Researcher: The target is a GntR family transcriptional regulator from Sphingobacteriaceae, and the site spans helices, strands and a loop. The binder is a nanobody, numbered sequentially along its chain.

Target sequence: MFPYKNVINIDKDSKMAVYIQIANAIVNGIRNGTLKAGTHLPGSRELARILSVHRKTVIAAYDELDAQGWINIFPRRYVAVSERIPSLNPRKWNPQTA

Starting nanobody: QVQLVESGGGLVQAGGSLRLSCAASGITFDFFTMAWYRQDPGKQRALVARIYLAGTTNYDDSVKGRFTISRDNAKNTVHLQMNSLKPEDTAVYYCNARDMMDFGEYWGQGTQVTVSS

Modeller: Every structure and binding effect here is computed, not measured. The starting nanobody has no reliably predicted position on the target.

Researcher: Give a verdict on L53->E in CDR2: tighter, looser, or the same binding?

Modeller: Looser, by prediction. A hydrophobic side chain becomes acidic, but neither version docks convincingly, so contacts cannot explain the loss.

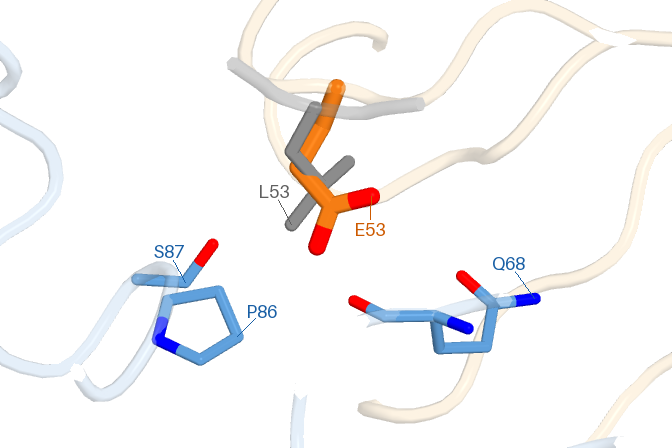
L53->E near target Q68, P86 and S87, with the old binder laid onto the new pose (old side chain gray, new orange, target residues blue). These views use one predicted model apiece and draw its polar contacts as dashes; the text follows the consensus of the predictions, so the two can differ.

Researcher: Is Y52->S/T56->I, in the same loop, a stronger binder?

Modeller: No, it's predicted to be weaker. An aromatic ring goes and a polar threonine turns hydrophobic. Their effects cannot be separated, and the placement stays uncertain.

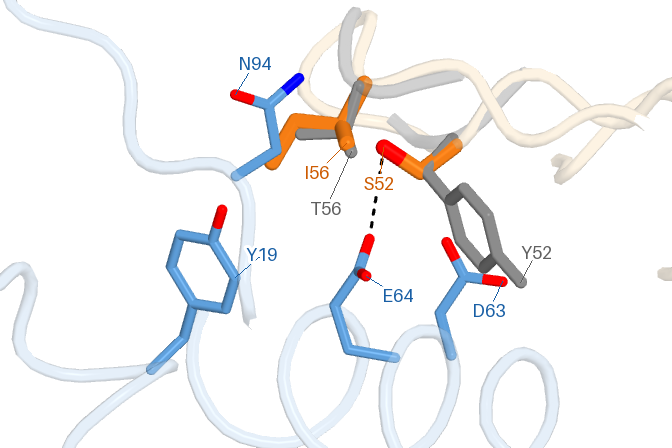
Y52->S/T56->I near target Y19, D63, E64 and N94, with the old binder laid onto the new pose.

Researcher: Assess whether Y52->M damages binding.

Modeller: It does; predicted binding suffers. Methionine offers a flexible chain in place of the ring and hydroxyl, with no trustworthy interface to interpret.

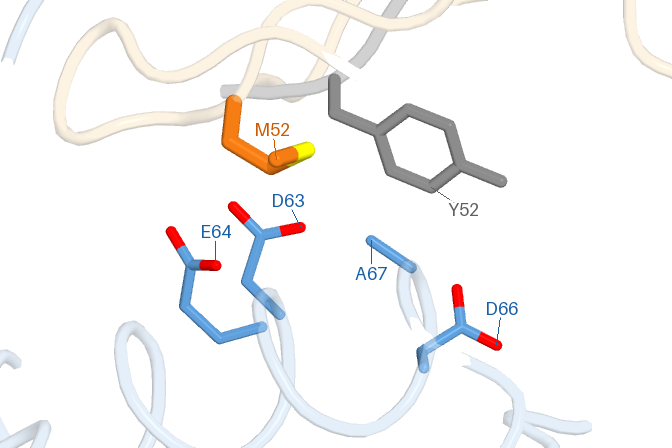
Y52->M with target D63, E64, D66 and A67.

Researcher: What's the verdict on Y52->P?

Modeller: Looser in the model. Proline restricts the backbone and might distort CDR2, though the docking is too uncertain to tell.

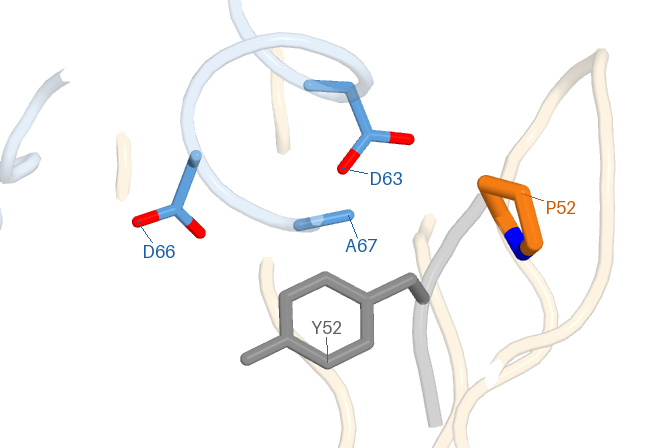
Y52->P with target D63, D66 and A67.

Researcher: Does N58->G make a stronger binder?

Modeller: No, a weaker one is predicted. Glycine removes an amide side chain from CDR2 and adds flexibility, and the nanobody still finds no definite position.

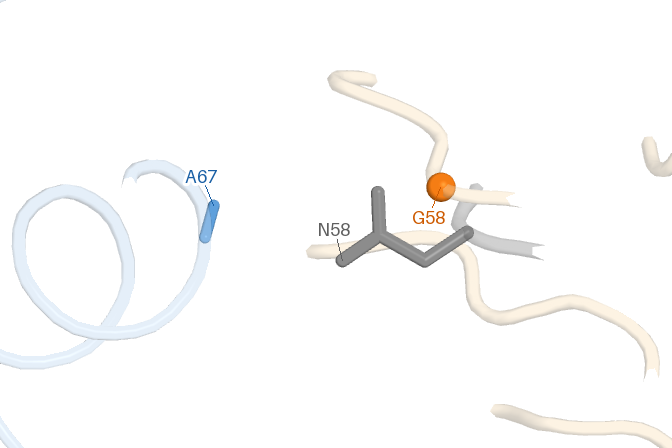
N58->G with target A67.

Researcher: Does A54->E harm binding?

Modeller: It does; computed binding falls. This adds bulk and negative charge to CDR2, again without dependable contacts to explain the result.

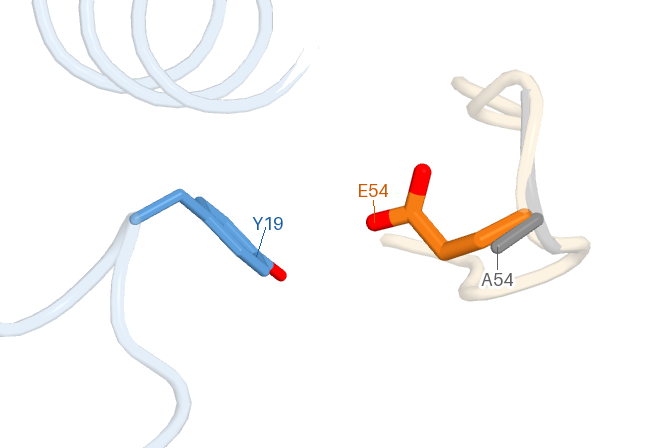
A54->E near target Y19, with the old binder laid onto the new pose.

Researcher: Tighter, looser, or the same for L53->I?

Modeller: Looser, as modelled, although the CDR2 side chain only shifts its branch point. The placement remains unresolved, and the starting nanobody is still the current lead.

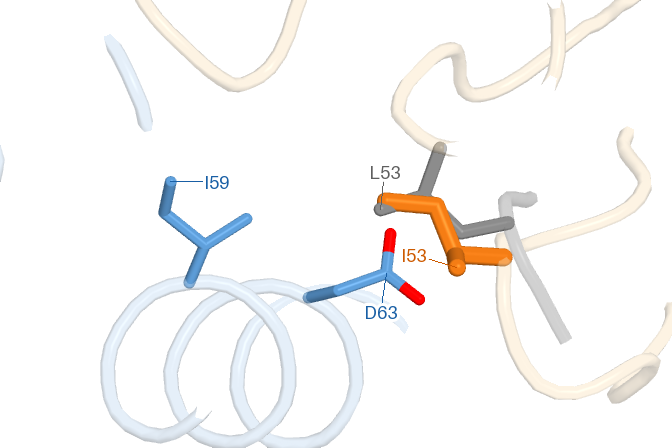
L53->I with target I59 and D63.

Researcher: Is the M100->Y candidate, changed in CDR3, a stronger binder?

Modeller: Yes, it's predicted to be stronger, and it becomes the current lead. The nanobody now has a well-defined position. Its Y100 rests against target I59, Y62, D63, D66 and I73, hydrogen bonds to both aspartates, and makes a backbone hydrogen bond to target S44.

Tyrosine plausibly suits this mixed patch because its ring covers nonpolar surface while its hydroxyl can donate to a carboxylate, which methionine's side chain cannot do.

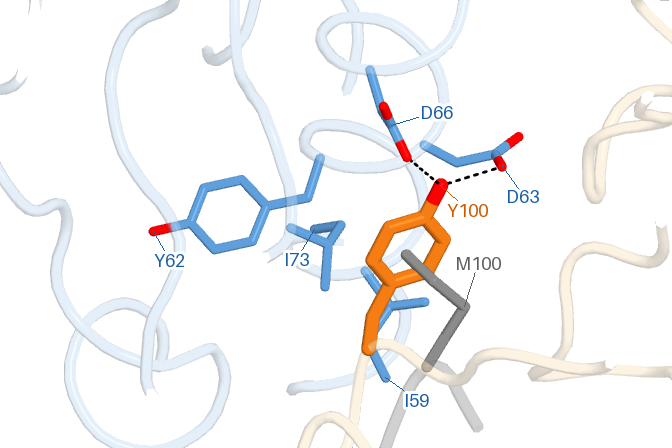
M100->Y with target I59, Y62, D63, D66 and I73.

Researcher: Assess whether Y100->W damages binding.

Modeller: It does; predicted binding suffers badly. The defined docking disappears, so nothing reliable replaces tyrosine's bonds to target D63 and D66. Tryptophan is larger and lacks the hydroxyl, suggesting that an aromatic ring alone is not enough here.

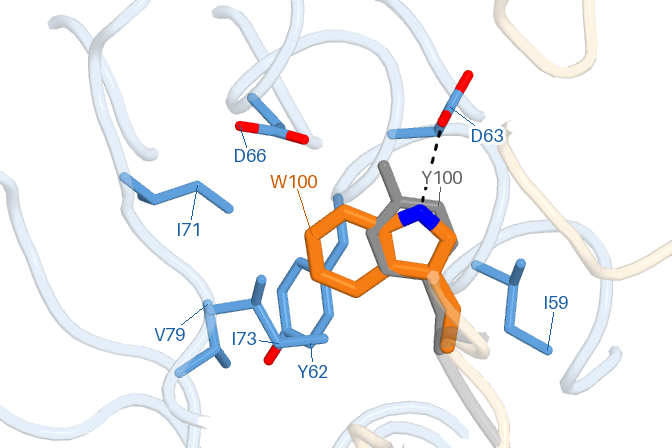
Y100->W with target I59, Y62, D63, D66, I71, I73 and V79.

Researcher: Give a verdict on Y52->K.

Modeller: Far looser, by prediction. In the current lead, Y52 of CDR2 lies against target D63, D66 and A67; with lysine, the nanobody has no convincing placement. A positive charge might look attractive beside aspartates, but the ring's broad contact with the helix seems to matter more. That fits the earlier losses with methionine and proline.

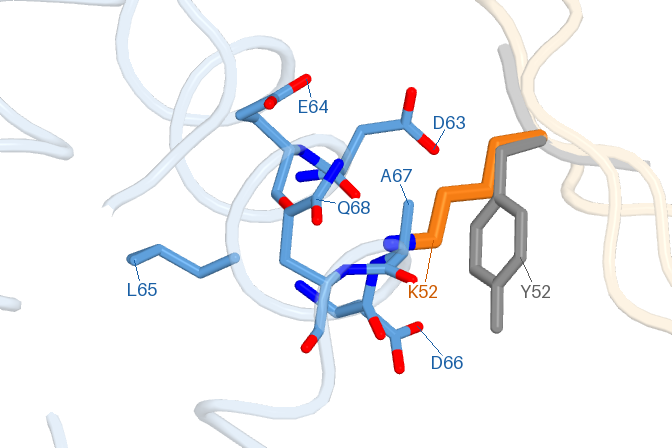
Y52->K near target D63 through Q68, with the variant laid onto the earlier design's pose.

Researcher: Is F103->Y, in CDR3, a stronger binder?

Modeller: No, it's expected to bind about as well. Phenylalanine touches target P75, Y78 and V79. Tyrosine touches target G43, I73 and V79 and adds a hydrogen bond to the backbone of target S44. Both bond backbone to backbone with target R76.

Meanwhile, binder M101 loses contact with target I59, so gains and losses may cancel. The current lead keeps F103.

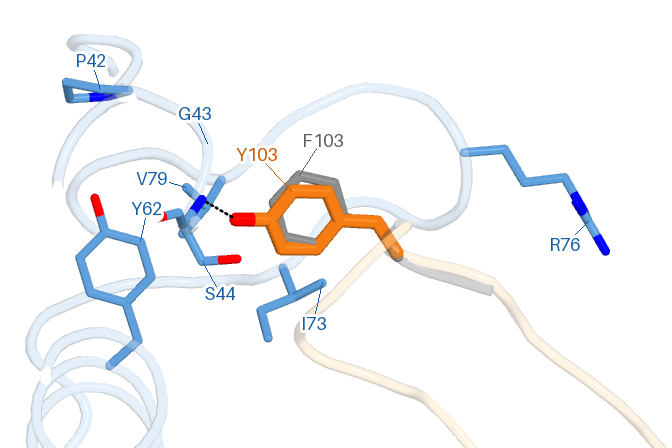
F103->Y with target G43, S44, I73, R76 and V79.

Researcher: Does Y52->K/M101->D damage binding?

Modeller: It does, severely, in the prediction. Binder M101 in CDR3 normally lies against target R55 and I59, with a backbone hydrogen bond to R55, while binder Y52 covers the helix. This candidate has no dependable docking. Since Y52->K is very damaging alone, it says little about aspartate at 101.

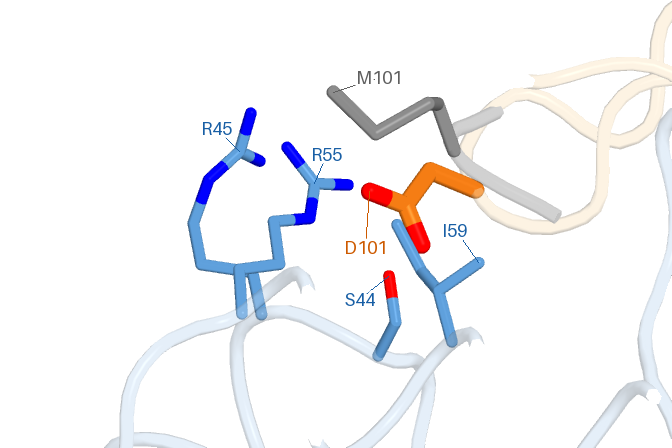
M101->D near target S44, R45, R55 and I59, with the variant laid onto the earlier design's pose.

Researcher: Tighter, looser, or the same for M101->Y/E105->M?

Modeller: Much looser, as computed. These CDR3 substitutions replace the methionine beside target R55 and I59 and the glutamate against target P75, and the placement becomes uncertain. The bulky ring, the lost charge, or both could be responsible.

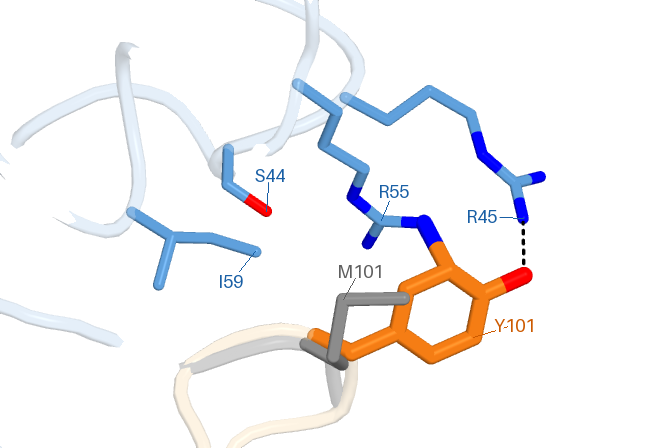
M101->Y with target S44, R45, R55 and I59.

Researcher: Is F31->L/F103->L a stronger binder?

Modeller: Yes, stronger by prediction, and both substitutions enter the current lead. In CDR1, L31 touches target K56 just as phenylalanine does. In CDR3, L103 retains the contacts with target P75, Y78 and V79 and the backbone bond with R76, and also reaches target I73. Binder T33 gains a hydrogen bond to target D63.

Smaller hydrophobic side chains may let the loops settle more closely, but neither substitution can take the credit alone.

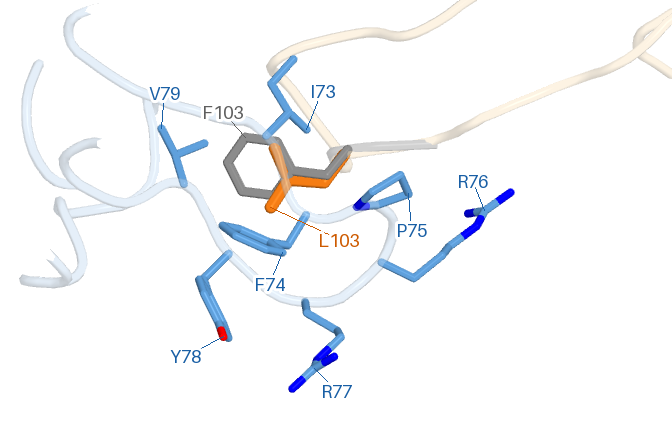
F103->L with target I73 through V79.

Researcher: Assess whether L53->I/Y100->L damages binding.

Modeller: It does; modelled binding drops sharply. Binder I53 preserves leucine's packing and backbone hydrogen bond with target D63. Binder L100 still touches target I59, D63 and I73, but loses contact with Y62 and D66, along with the hydrogen bonds to D66 and S44. Binder L103 also leaves target V79, and a new salt bridge from binder R98 to target D63 does not compensate.

Losing tyrosine is a plausible cause, though L53->I is also unfavorable in the starting nanobody and may contribute.

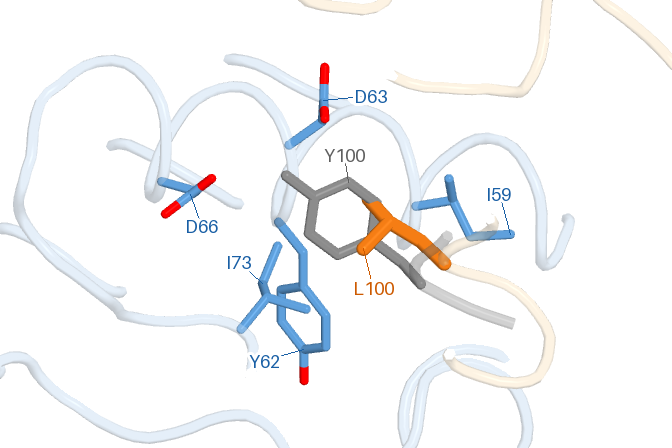
Y100->L with target I59, Y62, D63, D66 and I73.

Researcher: What's the verdict on M101->E?

Modeller: Far tighter in the prediction, making this the current lead. Glutamate keeps methionine's packing against target R55 and I59, extends it to target R45, and forms salt bridges with both arginines. Binder D102 also pairs with target R45, and binder A54 gains a backbone hydrogen bond to target D63.

Some contacts go: the backbone bonds from binder 101 to target R55 and binder Y100 to target S44, binder T33's bond to target D63, and binder L31's contact with target K56. Matching the basic patch with a long acidic side chain probably outweighs them.

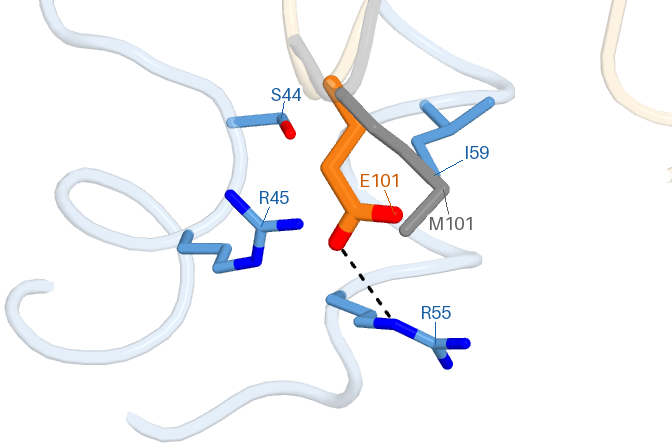
M101->E with target S44, R45, R55 and I59.

Researcher: Does A54->Y make a stronger binder?

Modeller: No, it's predicted to be much weaker. The new CDR2 ring reaches target Y19 and A60, and binder T33 regains its bond to target D63, but position 54 loses its own backbone bond to that aspartate. Extra bulk may displace the loop, which would also fit the earlier loss with glutamate there.

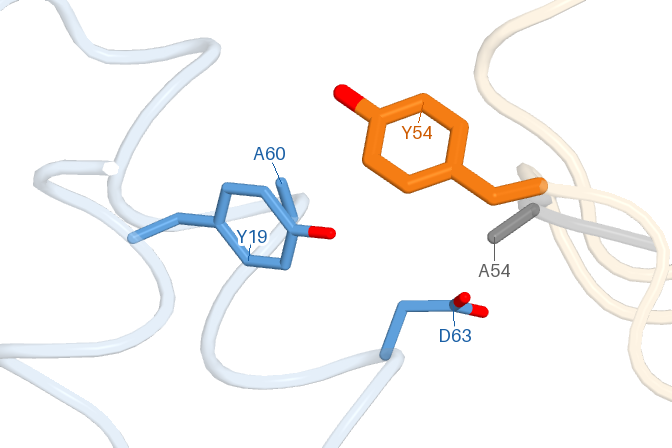
A54->Y with target Y19, A60 and D63.

Researcher: Does L103->D/E105->M harm binding?

Modeller: It does; expected binding suffers greatly. In the current lead, L103 sits against target Y78 and V79, E105 against target P75, and each has a backbone hydrogen bond with target R76. The candidate cannot be placed reliably.

Putting a charge against nonpolar surface is probably costly. However, E105->M also appears in another strongly unfavorable pair, so the blame stays unresolved.

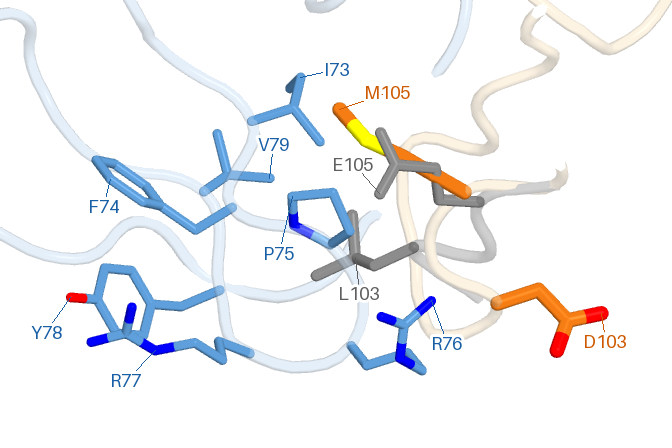
L103->D/E105->M near target I73 through V79, with the variant laid onto the earlier design's pose.

Researcher: Which design comes out best overall?

Modeller: The one carrying F31->L/M100->Y/M101->E/F103->L. It is predicted to bind far better than the start, with a confidently modelled interface.

Final sequence: QVQLVESGGGLVQAGGSLRLSCAASGITFDLFTMAWYRQDPGKQRALVARIYLAGTTNYDDSVKGRFTISRDNAKNTVHLQMNSLKPEDTAVYYCNARDYEDLGEYWGQGTQVTVSS

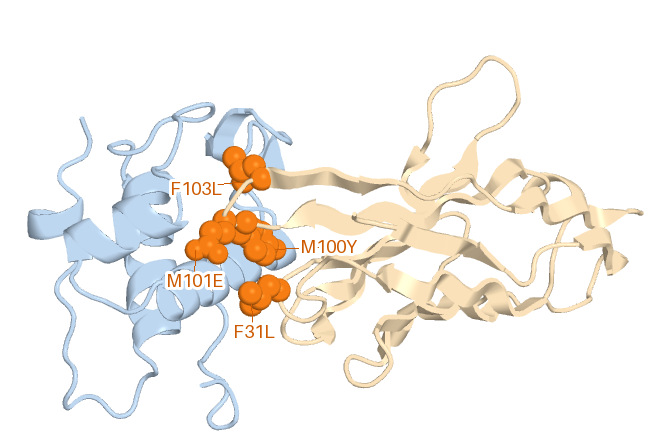
The whole final complex, with the target pale blue, the binder pale orange, and side chains that differ from the start as orange spheres.

Researcher: What does this target want from a binder?

Modeller: The predictions favor a CDR3 that matches neighboring patches of different chemistry. Tyrosine at 100 packs against target Y62 and I73 while hydrogen bonding to D63 and D66. Glutamate at 101, supported by binder D102, meets the basic patch of target R45 and R55. A hydrophobic residue at 103, leucine in the best design, covers target Y78 and V79 and pairs its backbone with target R76. Binder R98 and E105 rest against target P75.

In CDR2, they favor keeping Y52 and T56 against the target helix, and L53 and a small A54 making backbone bonds to target D63. They argue against tryptophan at 100, bulk at 54, and replacing Y52 or L53, even when a new charge looks complementary. Leucine at 100, tyrosine at 101, aspartate at 103 and methionine at 105 also look risky, though that evidence comes only from paired substitutions.